Fitting a minibinder to a DUF6817 domain-containing protein

A surface that mixes hydrocarbon side chains with charges of both signs poses a chemical problem: whatever covers it displaces water from polar and nonpolar groups alike. Our target, a DUF6817 domain-containing protein from Burkholderiaceae, presents such a surface on its helices and neighbouring loops. The binder is a helical minibinder of 63 residues. Every structure and binding outcome described here is a computational prediction rather than a measurement.

The target sequence is: MSTTVEILSSSVTSIAPILAFLRARGAAKIDHSGTKLLNHLLGTYDILDHAGAPEHVALAGLIHSVFGTSAFEHTVCRWDEAPLVAELAGEQAARLSLLFCRLDRRVSTINGLISGRRSDPIDRITRDALPLSPDEVVALAWLEAANLLEQNALASAPALARGARAWGMVGPHGFRVFAMRTEDELLASDRPG

The starting binder is: SLQRAFENKMRALRQEHNANGGDDDDYSAKMQALFDKFEALQAAQEAAGDDSDDDEGAFSEFA

Each step makes one or more replacements in the parent, meaning the best design so far, and is judged against it.

We begin in the binder's first helix. With Gln15 to Asp, predicted binding weakens. Gln15 only grazes target Phe175, and the variant cannot be placed on the target reliably. So faint a contact does not explain the loss. The parent keeps Gln15.

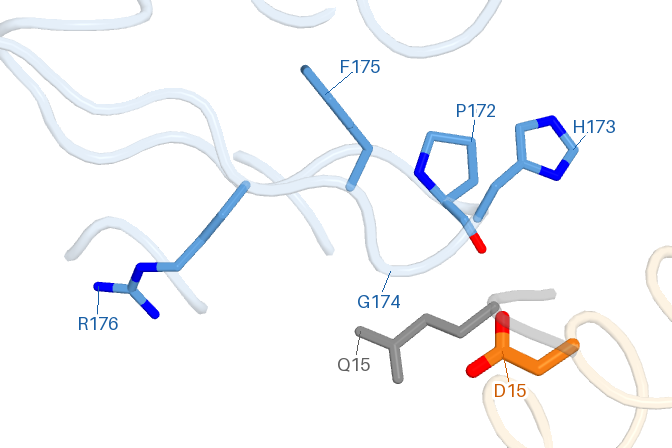
Gln15 to Asp beside target residues Pro172 to Arg176, with the old side chain in gray, the new one in orange and the target's residues in blue. The close-ups each come from a single predicted structure, whose polar contacts are dashed; the discussion ignores those that don't recur across predictions.

Assuming the binder acquires Glu7 to Asp, the complex is expected to be less stable. Glu7, in the first helix, hydrogen-bonds to target Tyr45 while lying near the like charge of target Asp49. The variant has no dependable pose, but we can infer that a shorter acid might lose the bond and keep the repulsion. Glu7 stays.

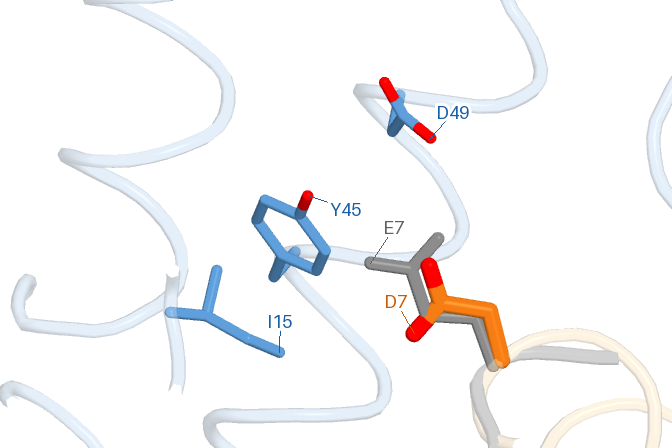
Glu7 to Asp, overlaid on the parent's pose, with target Ile15, Tyr45 and Asp49.

It seems from the prediction that the Met31 to Tyr variant binds less strongly than the parent. Met31, in the second helix, rests against target Asn39, whereas the variant finds no convincing placement. A rigid ring may fit poorly where a flexible chain can adapt. The replacement is dropped.

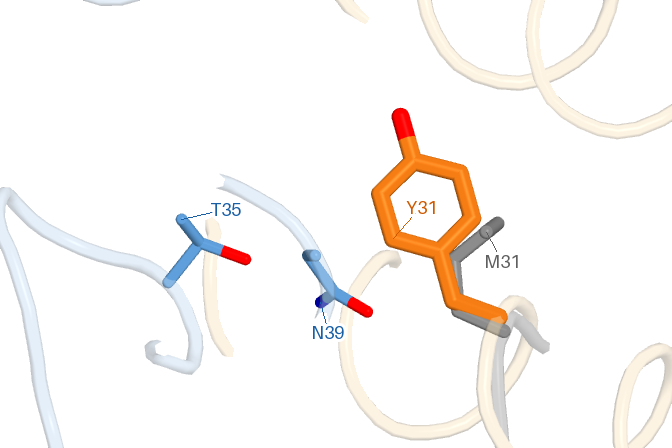
Met31 to Tyr, overlaid on the parent's pose, with target Thr35 and Asn39.

Under the combination of Gln3 to Asn, Asn18 to Glu and Phe59 to Glu, interaction is predicted to be disfavoured. Gln3, early in the first helix, lies against target Ile15 and hydrogen-bonds to its backbone. Binder Asn18 and Phe59, in the first and third helices, have no lasting target contacts. Shortening the amide at position 3 is a plausible cause, but the new pose is uncertain and the effects cannot be separated. None is kept.

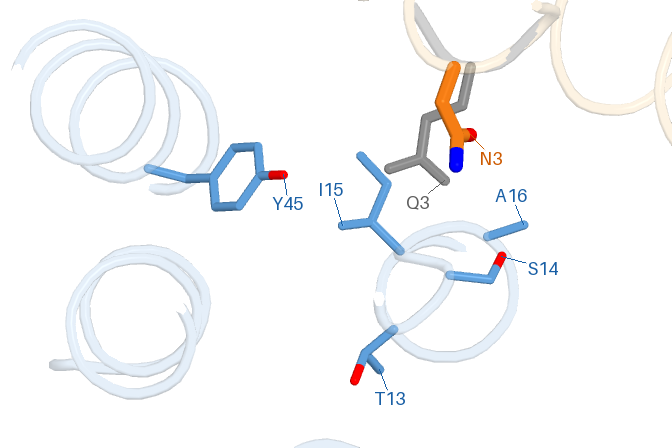
Gln3 to Asn, overlaid on the parent's pose, with target Thr13, Ser14, Ile15 and Ala16.

In the Phe35 to Asn variant, modelled recognition of the target is poorer. Phe35 extends from the second helix to target Arg23, Leu38 and Leu42. With Asn, no reliable complex emerges, probably because a small polar amide is a poor cover for leucines. The parent is unchanged.

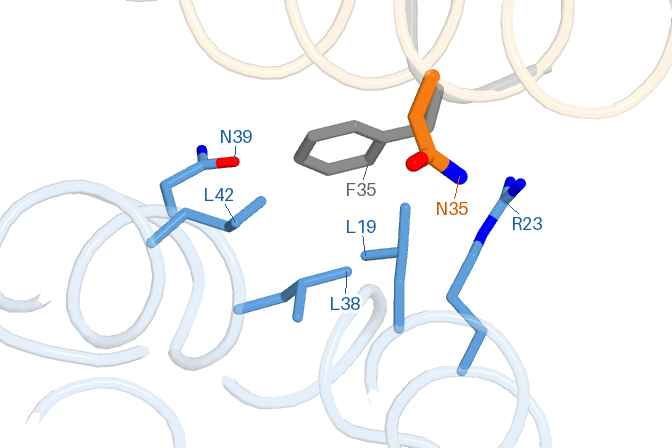
Phe35 to Asn, overlaid on the parent's pose, with target Leu19, Arg23, Leu38 and Leu42.

If Asp24 to Glu is introduced, binding is predicted to improve greatly. Asp24, in the second helix, touches Gly34 in a target loop. Glu keeps that contact and also reaches target Thr35, lying against it and forming a hydrogen bond. Elsewhere, binder Phe38 gains contact with target Ile15. The charge is the same, so the benefit likely comes from the reach of an extra methylene group. This variant becomes the parent.

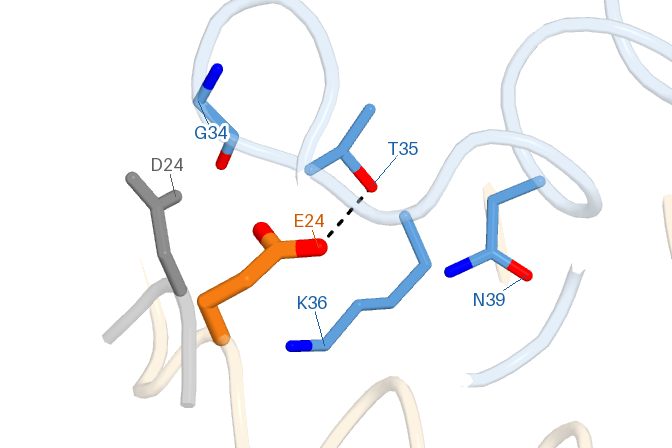
Asp24 to Glu, with target Gly34, Thr35, Lys36 and Asn39.

With Arg11 to Lys, Gln15 to Val and Ala19 to Glu, all in the first helix, predicted binding weakens sharply. Arg11 forms a salt bridge with target Asp46 and leans on target Phe175, while the other two residues make no persistent contact in this parent. The variant has no trustworthy pose. Lysine keeps the charge but lacks arginine's flat, multiply hydrogen-bonding head, which may matter, although the other replacements could also be responsible. All are discarded.

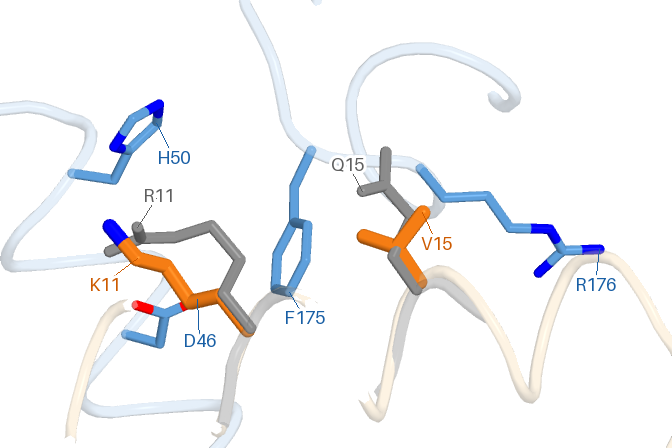
Arg11 to Lys and Gln15 to Val, overlaid on the parent's pose, with target Asp46, His50, Phe175 and Arg176.

Assuming the binder acquires Phe35 to Ile, the complex is expected to be far more stable. The ring meets target Arg23, Leu38 and Leu42, while Ile meets target Leu19 and Arg23. The binder's first helix gains too: Gln3 hydrogen-bonds to the backbone of target Thr13, Arg11 pairs with target Asp49, and Arg14 settles against target Asp46. A smaller side chain that is still nonpolar may let both helices seat more closely. Ile35 is carried forward.

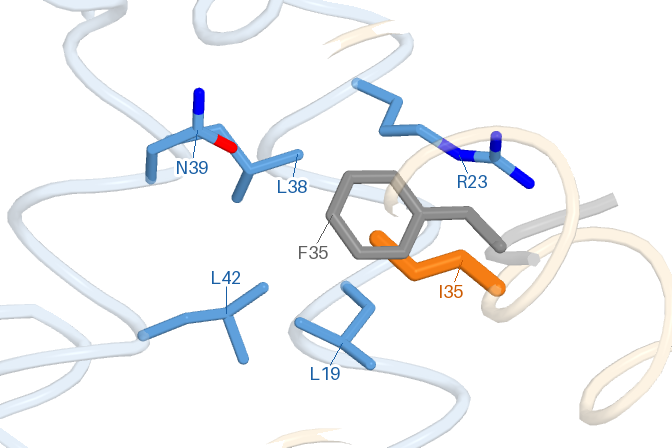
Phe35 to Ile, with target Leu19, Arg23, Leu38 and Leu42.

The Ile35 to Trp variant seems, in the model, to bind much less strongly than the parent. The fit against target Leu19 and Arg23 gives way to an uncertain placement. Taken together, Asn, Phe, Ile and Trp suggest that this position needs hydrocarbon but has limited room for it. Ile35 remains.

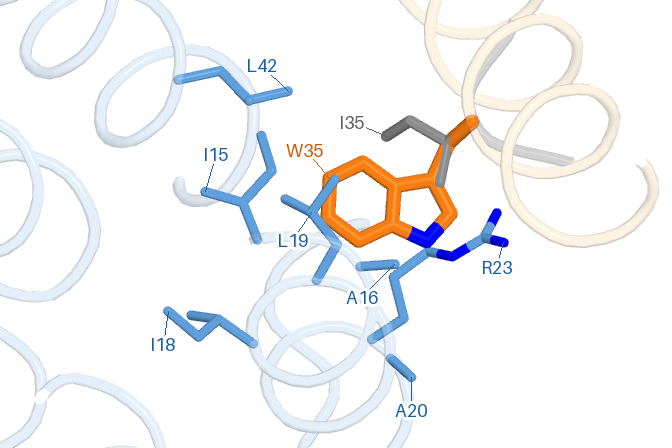
Ile35 to Trp, overlaid on the parent's pose, with target residues including Leu19, Arg23 and Leu42.

Under Gln32 to Lys, interaction is predicted to be strongly disfavoured. In this parent Gln32, in the second helix, hydrogen-bonds to target Arg23, which Lys merely brushes. Binder Tyr27 gains a hydrogen bond to target Asn39 as binder Ser28 loses its own, and packing is lost between binder Arg14 and target Asp46 and between binder Glu24 and target Thr35. Repulsion between the lysine and the arginine may unsettle the wider interface. The parent keeps Gln32.

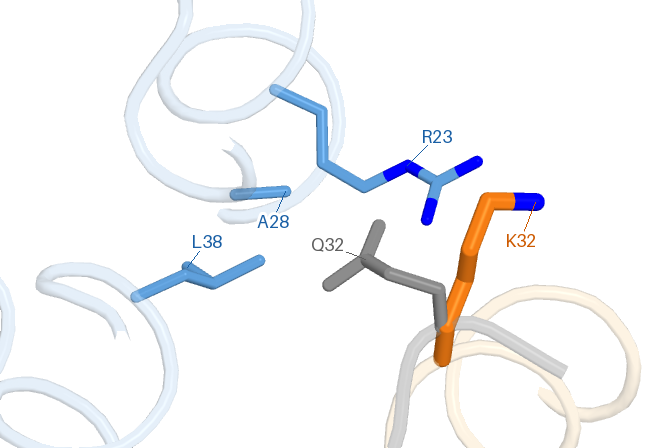
Gln32 to Lys, with target Arg23, Ala28 and Leu38.

In the variant combining Gln3 to Glu, Glu7 to Leu and Arg14 to Leu, modelled recognition is far poorer. In the parent's first helix, Gln3 bonds to the backbone of target Thr13 and Ile15, Glu7 bonds to target Tyr45, and Arg14 forms a salt bridge with target Asp46. The variant cannot be positioned with confidence. Glu lacks glutamine's side-chain hydrogen-bond donor and Leu has no polar group, so any of the three could contribute. None is adopted.

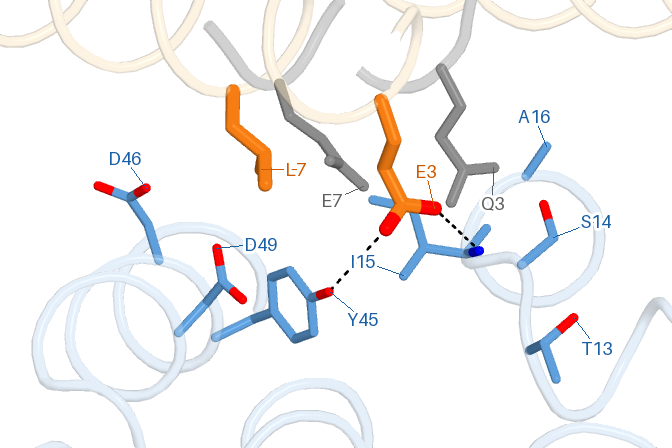
Gln3 to Glu and Glu7 to Leu, with target residues including Thr13, Ile15, Tyr45 and Asp49.

If Arg14 to Phe, Gln32 to Arg and Phe38 to Leu are introduced, binding is expected to weaken greatly. No reliable pose results, so we reason from the parent. Phe cannot replace the salt bridge to target Asp46, Arg brings positive charge to a position that bonds with target Arg23, and Leu offers less surface than the second-helix ring covering target Ile15, Ala16 and Leu19. The blame cannot be apportioned, and the parent stands.

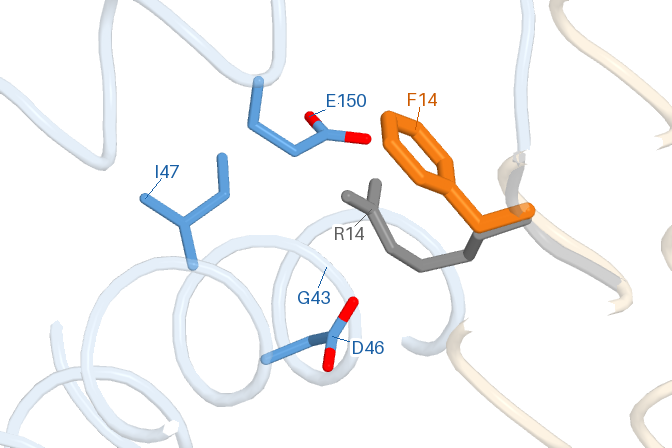
Arg14 to Phe, overlaid on the parent's pose, with target Gly43, Asp46, Ile47 and Glu150.

With Met31 to Arg, predicted binding falls steeply. Met31 now lies against target Leu42, and the variant has no well-defined place on the target. Burying a charge beside leucine is costly, and Arg, like Tyr earlier, may be both too large and too polar here. Met31 is retained.

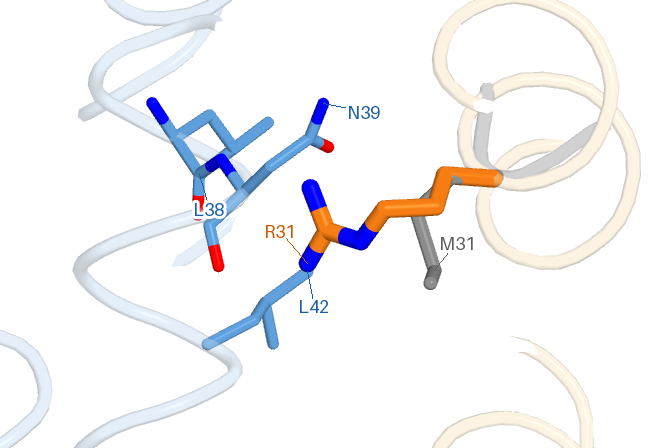
Met31 to Arg, overlaid on the parent's pose, with target Leu38, Asn39 and Leu42.

Assuming the binder acquires Glu7 to Val, Gln32 to Asp and Glu39 to Leu, the complex is expected to be more stable. Val7 gives up the hydrogen bond to target Tyr45 and only skims the surface, but it removes an acid from beside target Asp49. Asp32 loses the hydrogen bond to target Arg23 and hardly touches it, though its charge is complementary. Leu39, in the second helix, trades a salt bridge with that arginine for nonpolar contact with target Ala16 and Ala20. Binder Phe6 also gains target Leu42, and binder Ile35 gains target Leu38 and Leu42. Better packing and less repulsion may outweigh the lost polar bonds, but no single replacement can take the credit. All three enter the parent.

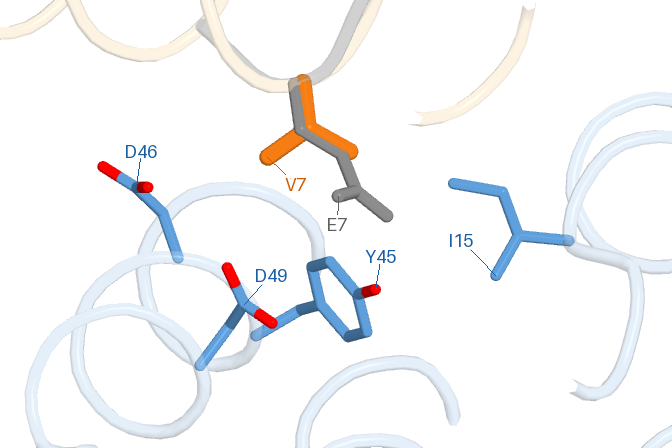
Glu7 to Val, with target Ile15, Tyr45, Asp46 and Asp49.

It seems from the prediction that the Met10 to Ile variant binds about as strongly as the parent. This first-helix position switches its contact from target Asp46 to target Leu42, while binder Val7 picks up target Tyr45 and binder Met31 picks up target Asn39. Either nonpolar side chain apparently serves, and added contacts need not bring an advantage. Met10 stays.

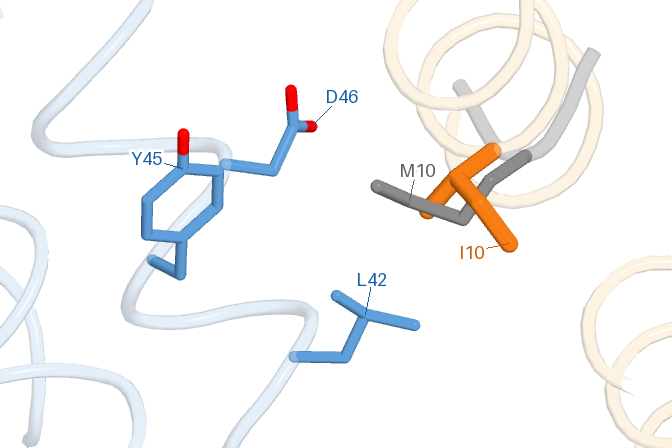
Met10 to Ile, with target Leu42, Tyr45 and Asp46.

Under Ser52 to Asp, interaction is predicted to be essentially unaffected. The position lies in a binder loop, and neither side chain engages the target consistently, which probably explains the indifference. The parent keeps Ser52.

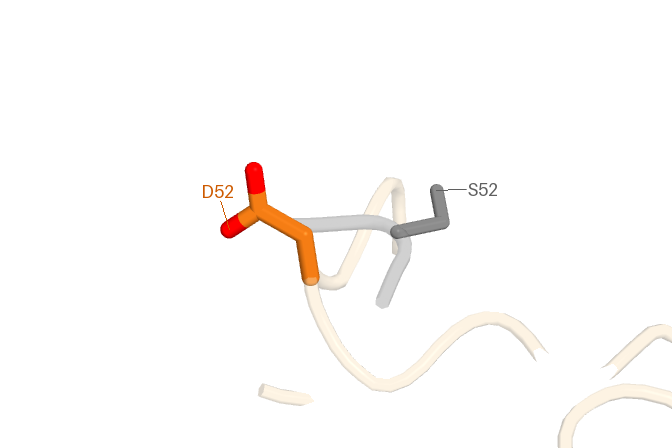
Ser52 to Asp, with the parent overlaid on the variant's pose and no target residue near enough to draw.

In the variant combining Tyr27 to Asn, Ser28 to His and Met31 to Leu, modelled recognition is much poorer. In the parent's second helix, Tyr27 rests on target Asn39, Ser28 hydrogen-bonds to it, and Met31 touches target Leu42. None of the new side chains holds a contact, and the binder shifts. Its Phe6 loses target Leu42, and its Arg14 no longer lies against target Gly43 and Asp46. These three positions appear to help locate the binder as a group, and the replacements are set aside.

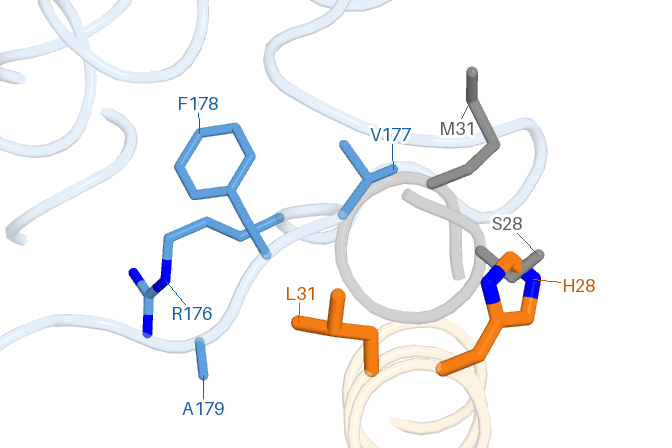
Ser28 to His and Met31 to Leu, with the parent overlaid on the variant's pose, near target Arg176, Val177, Phe178 and Ala179.

The best design overall carries Glu7 to Val, Asp24 to Glu, Gln32 to Asp, Phe35 to Ile and Glu39 to Leu. It is predicted to bind far better than the start, and its interface is modelled with confidence.

Its sequence is: SLQRAFVNKMRALRQEHNANGGDEDDYSAKMDALIDKFLALQAAQEAAGDDSDDDEGAFSEFA

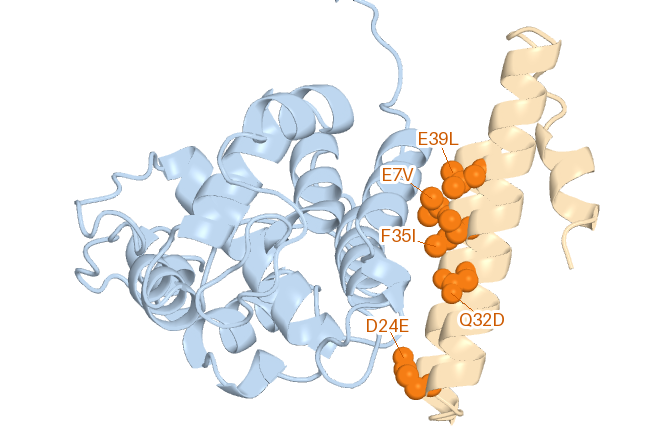
The whole final complex, with the target in pale blue, the binder in pale orange and the side chains that differ from the start as orange spheres.

What does this target want? The predictions favour a nonpolar face shared between two binder helices. Phe6, Met31, Ile35, Phe38 and Leu39 together cover target Ile15, Ala16, Leu19, Ala20, Leu38 and Leu42. Among the side chains tried, binder position 35 does best with compact, branched Ile and position 31 with flexible Met, while position 10 accepts either.

Around that face, the favoured model matches polar groups to their partners. Binder Arg4, Arg11 and Arg14 meet the acidic patch of target Asp46 and Asp49, and binder Asp36 pairs with target Arg23. Binder Gln3 offers an amide to the target backbone, binder Tyr27 and Ser28 hold target Asn39, and binder position 24 benefits from an acid long enough to reach target Thr35. Of these polar positions, only 24 is tested alone, so the others are less certain.

The predictions argue against a small polar residue or a very large ring at binder position 35, Tyr or Arg at 31, Asp at 7 or 15, and positive charge at 32, near target Arg23. They also favour keeping binder Gln3, Arg11 and Arg14, since every combination that replaces any of them fares worse.